# Substitutions in a nanobody against a DUF2147 domain-containing protein

The target is a DUF2147 domain-containing protein from Saprospiraceae: MKYRISLFILLGIFVQSGFSQNAIGIWKNLDDSDGKEKSHIEIYEHNGKLRGKVIKLLPSATITKCDQCTGDKKGKSLVGMDILWDMVKVGNKWENGEILDPKSGKIYSCKIELDGKDKLKVRGFMGVSILGRTQTWYKVK

The starting nanobody, numbered sequentially rather than by an antibody scheme: DVQLQASGGGSVQAGGSLRLSCVASQNINNLQAMGWYRQVPGSQRERVALIYEDKTFYAGSVEGRFTISRDNAKNSIYLQMNNLKPEDSAVYYCRAYKGGAYWGQGTQVTVSS

Here is the predicted structure of the unmutated complex.
Amino acid sequence: MKYRISLFILLGIFVQSGFSQNAIGIWKNLDDSDGKEKSHIEIYEHNGKLRGKVIKLLPSATITKCDQCTGDKKGKSLVGMDILWDMVKVGNKWENGEILDPKSGKIYSCKIELDGKDKLKVRGFMGVSILGRTQTWYKVK
Amino acid sequence: DVQLQASGGGSVQAGGSLRLSCVASQNINNLQAMGWYRQVPGSQRERVALIYEDKTFYAGSVEGRFTISRDNAKNSIYLQMNNLKPEDSAVYYCRAYKGGAYWGQGTQVTVSS
Repeated sequence: MKYRISLFILLGIFVQSGFSQNAIGIWKNLDDSDGKEKSHIEIYEHNGKLRGKVIKLLPSATITKCDQCTGDKKGKSLVGMDILWDMVKVGNKWENGEILDPKSGKIYSCKIELDGKDKLKVRGFMGVSILGRTQTWYKVK
Repeated sequence: DVQLQASGGGSVQAGGSLRLSCVASQNINNLQAMGWYRQVPGSQRERVALIYEDKTFYAGSVEGRFTISRDNAKNSIYLQMNNLKPEDSAVYYCRAYKGGAYWGQGTQVTVSS
């Protein structure tokens, strides 16, 4: 009788543990051209939407500033820069946001989807003249 | 499992200072990152500060006024809040990352004009 009560108390903890299907966390960004780790990105909440900030550049990164950016990001350091913003949760995906390519300074529409426990599919796309491109970001362990 | 315990909140007049503390249940060297969030009633939580390795990151609204730091020996992080403004009034939460995200209990900061 008394051991059954103890079992019921433990059920609530199990569902919400640390490998949830949430995009919030710290992720590795890889270079499409050579597969080397370029940066670490913190994905975090801001006003109910997701943003992504570059929090580390690795030695293989080819740029450290956004010289091709426009506006308030022009010439700014990549470390500390938000490159992903306004991602709205739709089920287990995030949509309707944008991603900045710091090398070109171009901003793309963005969709994000979890791929298992430790991968994030990050899709950048533009209108008719651009093929969609999907990157895989890996959870920093 | 990471258990986090935040403290140090209180009431202060505008221009004043407060120091928040957050103690972790495990060695913070085993955590990926730690930080502070805040929540104004009726709003979503806002990331205030992050410490990642030896680097710190701040929301624009607090940069130059707030300082995050860590003390590995005490398994703690701190938020030194200087030149406080009424708009800094919120419940402050500490956060840790270890594969996923974990929250501490909040501590109330109230800044009167």

All structures and binding outcomes here are computed predictions, not laboratory measurements.

## Q32L

What happens when leucine replaces the binder's Gln32, in CDR1?

The modelled interaction gets stronger, and Q32L becomes the current lead. Gln32 hydrogen-bonds to the backbone of target Val140, whereas leucine rests against target Ile26 and Val140. Covering these nonpolar side chains seems worth more than the hydrogen bond.

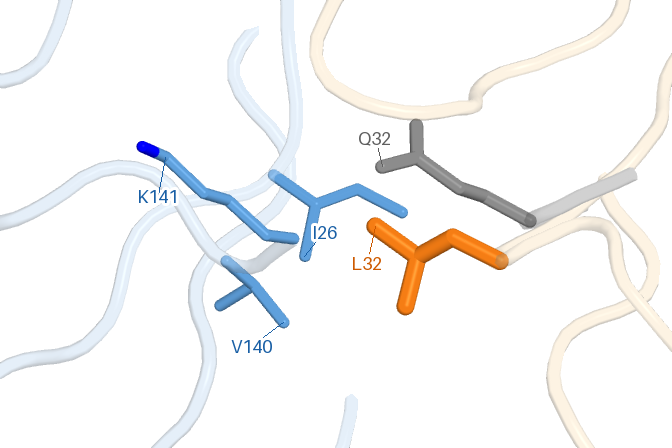
Q32L beside target Ile26, Val140 and Lys141, with the old side chain gray, the new one orange and target residues blue. In every panel, a dashed line is a polar contact in that particular model; the discussion ignores those that don't recur across predictions.

## Y52N

How does the binder respond to asparagine in place of Tyr52, in CDR2?

The modelled interaction becomes far weaker. Tyr52 lies against target Ile26, Ile55 and Lys56 and hydrogen-bonds to His40. With asparagine, the binder cannot be placed reliably, probably because a short amide cannot fill the ring's space.

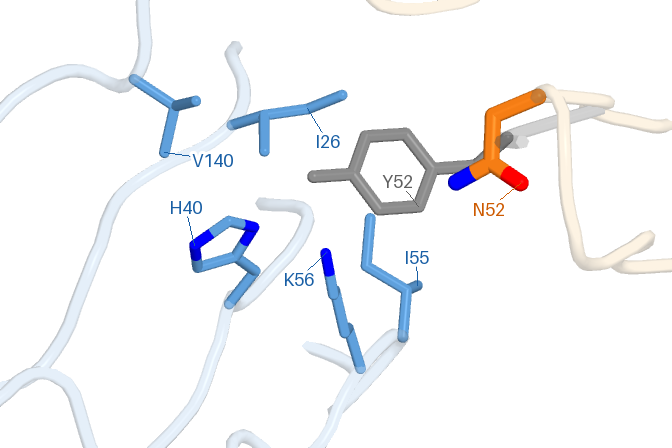
Y52N laid onto the earlier pose, with target Ile26, His40, Ile55, Lys56 and Val140.

## K55T

What follows from changing the binder's Lys55, also in CDR2, to threonine?

The modelled interaction is essentially unchanged, so the current lead stays. Lysine leans on target Val79, while threonine makes no lasting contact. That contact appears to contribute little.

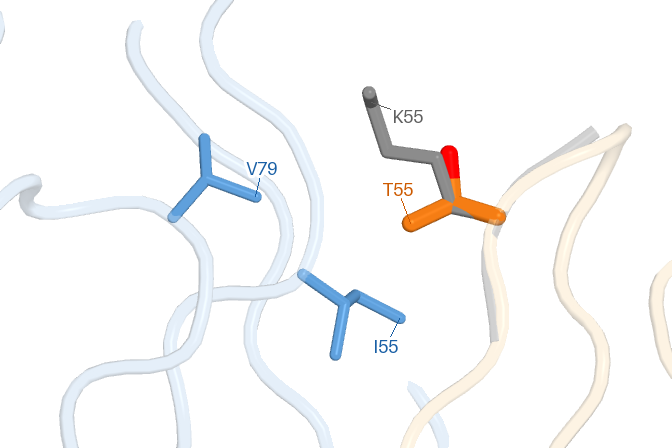
K55T with target Ile55 and Val79.

## A33G

What if the binder's Ala33, in CDR1, becomes glycine?

The modelled interaction holds about level, and alanine stays. Its faint contact with target Ile26 disappears and the binder shifts, with its Leu32 trading target Ile26 for Lys141. These changes may offset each other.

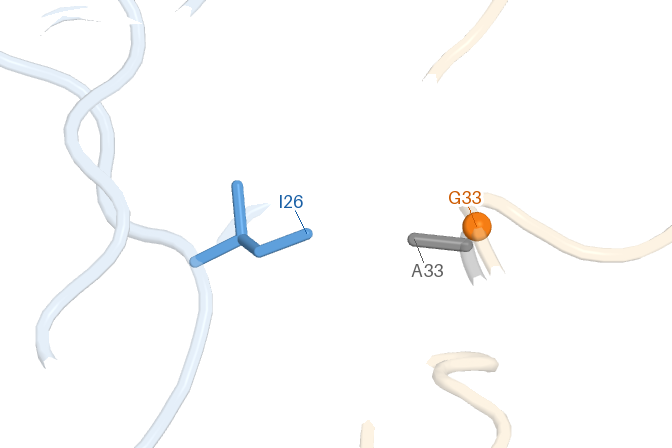
A33G with target Ile26.

## L50Y

How does tyrosine fare in place of the binder's Leu50, in CDR2?

It makes the modelled interaction much weaker. Leucine fits against target Glu42 and Ile55, but the tyrosine variant has no dependable binding pose. The ring is probably the wrong size and shape for this spot.

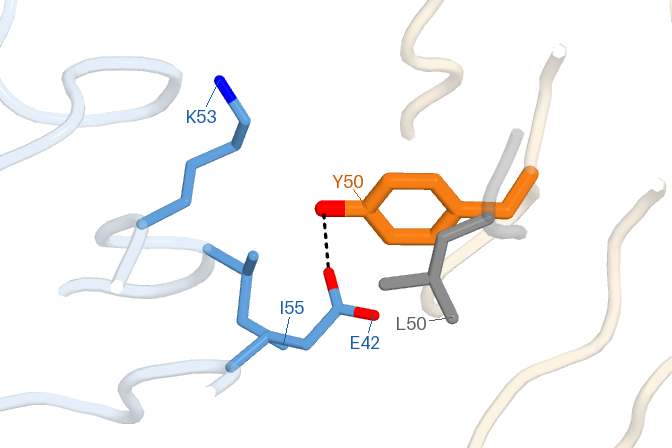
L50Y with target Glu42, Lys53 and Ile55.

## A101V

What does valine do in place of the binder's Ala101, in CDR3?

The modelled interaction strengthens, and A101V joins the current lead. Alanine has no consistent contact, while valine just reaches target Ile24. Binder Arg95 also gains a salt bridge to target Glu45, so the benefit may come partly from repositioning the loop.

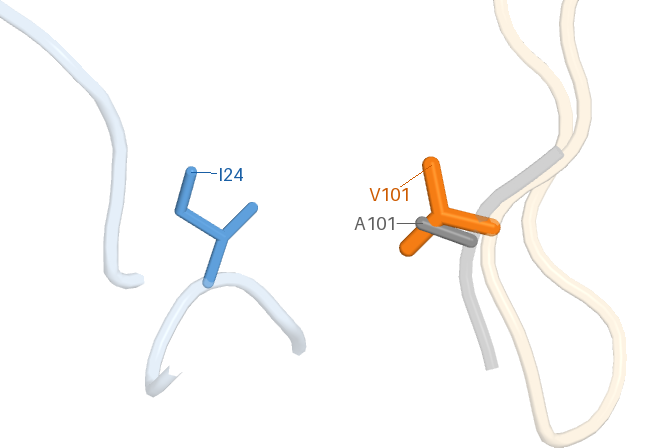
A101V with target Ile24.

## L50I

What happens when the binder's Leu50 becomes its isomer, isoleucine?

The modelled interaction weakens sharply. Isoleucine keeps the contact with target Glu42 but loses Ile55, and binder Arg95 loses its salt bridge. Isoleucine branches closer to the backbone, which suggests that this site needs leucine's shape as well as its hydrophobicity.

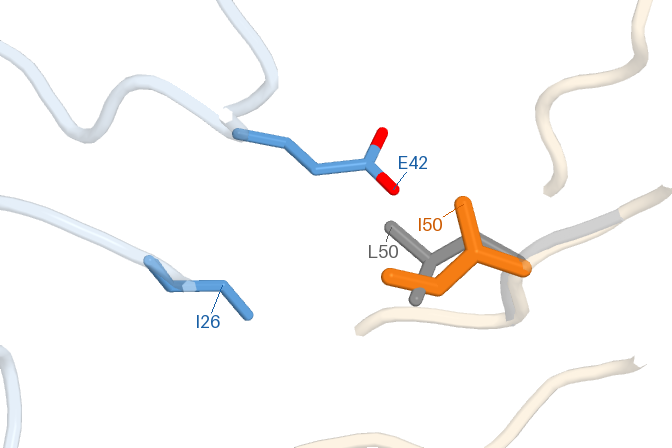
L50I with target Ile26 and Glu42, the old binder laid onto the new pose.

## L32T and L50I

What comes of pairing threonine at binder position 32 with isoleucine at 50?

The modelled interaction is far weaker than the current lead's. Thr32 exchanges leucine's contacts with target Ile26 and Val140 for a hydrogen bond to the Lys141 backbone, and Ile50 again misses target Ile55. Binder Tyr97 gains a hydrogen bond to the target's Val140 backbone, but binder Gln44, Lys55 and Arg95 lose contacts. L50I is very costly alone, so threonine's own effect is unclear.

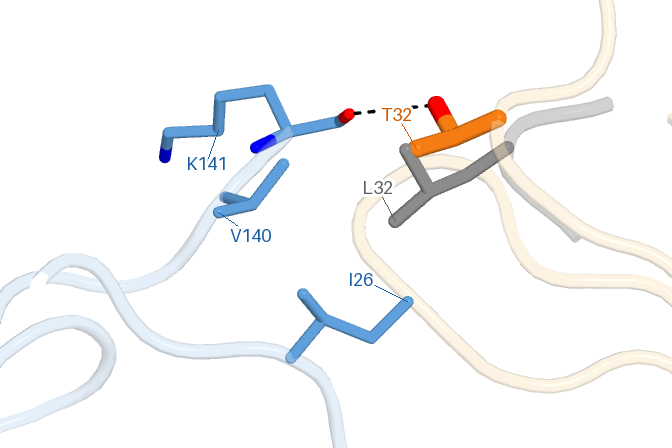
L32T with target Ile26, Val140 and Lys141.

## R95K

What is the effect of lysine in place of the binder's Arg95, in CDR3?

The modelled interaction gets weaker. Arginine forms a salt bridge with target Glu45, while lysine, despite the same charge, only brushes target Ile24. An unpaired charge near a nonpolar side chain may be the cost.

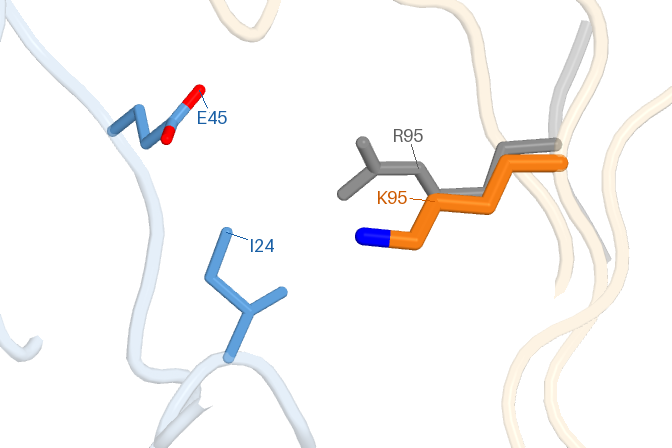
R95K with target Ile24 and Glu45.

## F57I

How does isoleucine compare with the binder's Phe57, in CDR2?

A much weaker modelled interaction results. Phenylalanine spans target Lys53, Ile55, Val79 and Gly80, whereas isoleucine reaches only Lys53 and Ile55. Binder Arg47, Tyr52 and Tyr97 gain contacts, while Gln44, Leu50 and Lys55 lose some. The broad ring seems necessary to link the target's strand with its neighbouring loop.

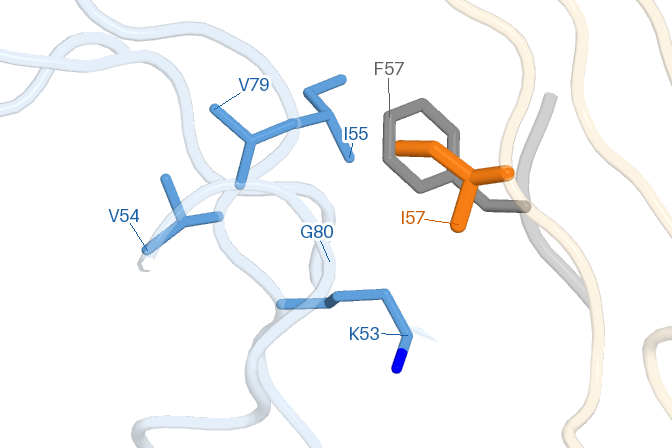
F57I with target Lys53, Val54, Ile55, Val79 and Gly80.

## A33S

What if the binder's Ala33 becomes serine?

The modelled interaction gets far weaker. Both residues graze target Ile26, but with serine, binder Gln44 leaves target Gly48 and binder Arg95 loses target Glu45. The local contacts do not explain so large a drop. Since glycine is tolerated, added bulk or polarity may be responsible.

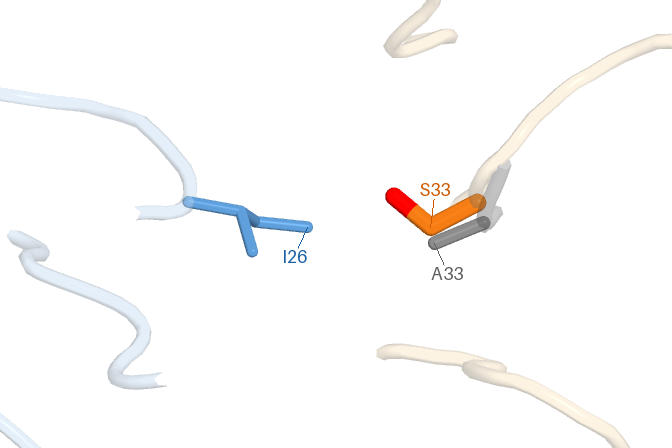
A33S with target Ile26.

## Y52T and Y97R

What happens when the binder's Tyr52 becomes threonine and its Tyr97, in CDR3, becomes arginine?

Together they leave the modelled interaction much weaker. In the current lead, Tyr52 meets target Ile26, His40, Ile55 and Lys56, and Tyr97 covers target Gly25 and Ile26. The variant cannot be positioned with confidence. Losing the ring at 52 could be enough, so Y97R cannot be judged separately.

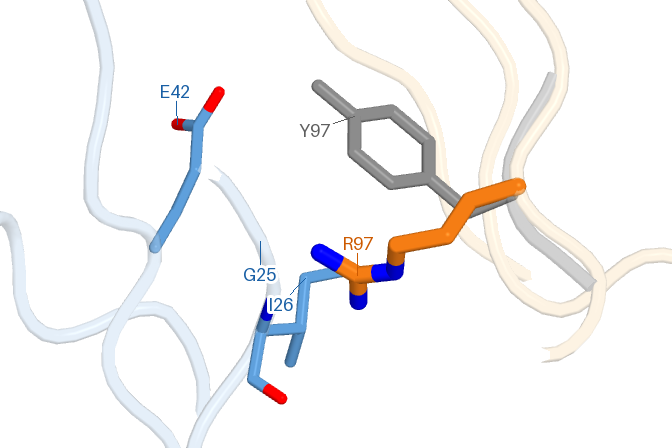
Y97R laid onto the earlier pose, with target Gly25, Ile26 and Glu42.

## Y52S

What does serine do in place of the binder's Tyr52?

Here the modelled interaction weakens greatly, and no trustworthy pose emerges. Serine has a hydroxyl, but is probably too short to reach target His40 or to cover Ile26, Ile55 and Lys56 as tyrosine does.

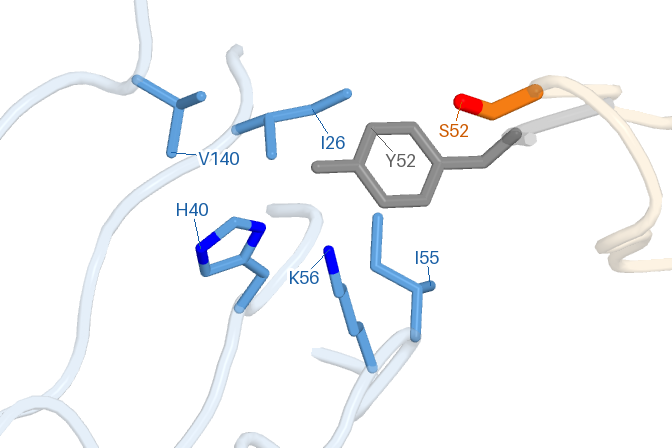
Y52S laid onto the earlier pose, with target Ile26, His40, Ile55, Lys56 and Val140.

## Y52F

And what about phenylalanine in place of the binder's Tyr52?

The modelled interaction is weaker, though the loss is smaller than with asparagine or serine. The ring still sits against target Ile26, Ile55 and Lys56, but the hydrogen bond to His40 is gone. This suggests that the ring secures the pose and the hydroxyl adds to it.

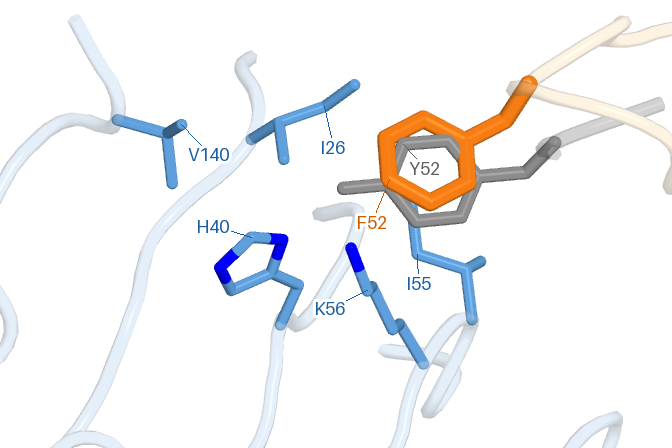
Y52F with target Ile26, His40, Ile55, Lys56 and Val140.

## R95I and V101I

What follows when the binder's Arg95 and Val101 both become isoleucine?

The modelled interaction grows stronger, and both substitutions enter the current lead. Ile95 gives up the salt bridge to target Glu45 and has no persistent target contact, while Ile101, like valine, lightly touches target Ile24. Binder Tyr37 gains a hydrogen bond to the target's Glu45 backbone, and binder Arg47 is no longer close to the like-charged target Lys53. These indirect changes may explain the gain, but neither substitution can be credited alone.

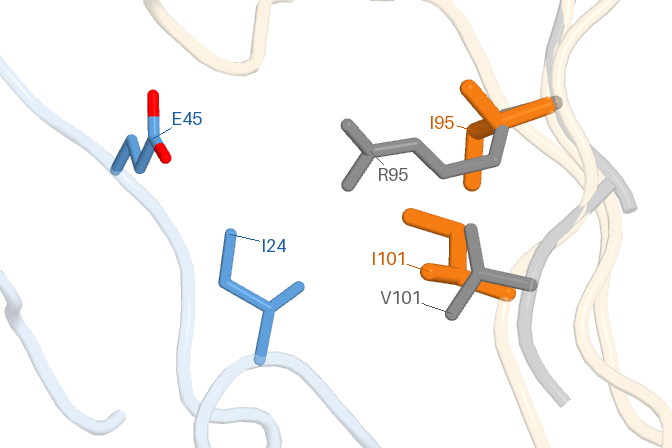
V101I and R95I with target Ile24 and Glu45.

## G99S

How does serine fare in place of the binder's Gly99, in CDR3?

The modelled interaction stays about the same, and glycine is kept. Glycine skims target Lys139 and Lys141, and serine only Lys139. Such marginal contacts seem to matter little.

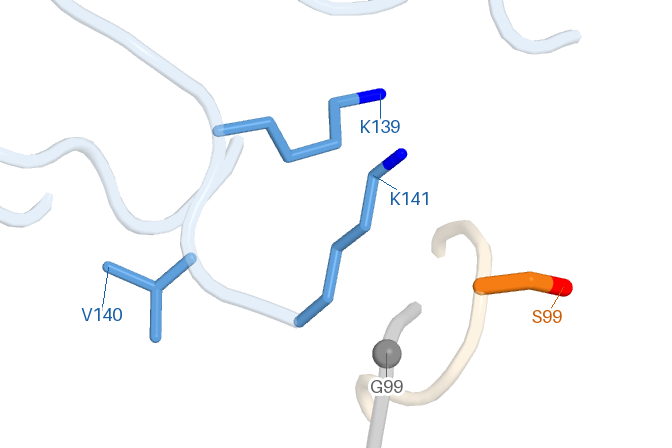
G99S with target Lys139, Val140 and Lys141.

## The resulting design

The best design carries Q32L, R95I and A101I, the last reached by way of valine. Its modelled interaction is far stronger than the starting nanobody's, and its interface is predicted with confidence.

Its sequence is: DVQLQASGGGSVQAGGSLRLSCVASQNINNLLAMGWYRQVPGSQRERVALIYEDKTFYAGSVEGRFTISRDNAKNSIYLQMNNLKPEDSAVYYCIAYKGGIYWGQGTQVTVSS

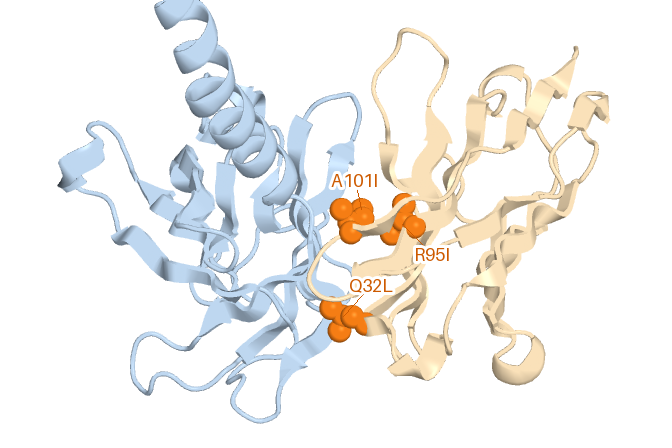
The final complex, with the target pale blue, the binder pale orange and side chains that differ from the start as orange spheres.

## What this target wants from a binder

The predictions favor closely fitted nonpolar and aromatic side chains around target Ile26 and Ile55. CDR2 appears to carry much of the interface: tyrosine at 52 for both its ring and its hydrogen bond to target His40, leucine at 50 against target Glu42 and Ile55, and phenylalanine at 57 reaching target Val79 and Gly80. Leucine at binder position 32 suits target Ile26 and Val140, and isoleucines at 95 and 101 are favored as a pair.

Other modelled contacts are never tested by a single substitution. Binder Tyr97 covers target Ile24, Gly25 and Ile26, and binder Tyr37 hydrogen-bonds to the target's Glu45 backbone. Binder Arg45, Arg47 and Glu53 form salt bridges with target Glu45, Glu42 and Lys56, respectively.

Binder positions 55 and 99 tolerate the small polar residues tried, and 33 accepts alanine or glycine. The predictions argue against small polar residues at 52, tyrosine or isoleucine at 50, isoleucine at 57, serine at 33 and lysine at 95.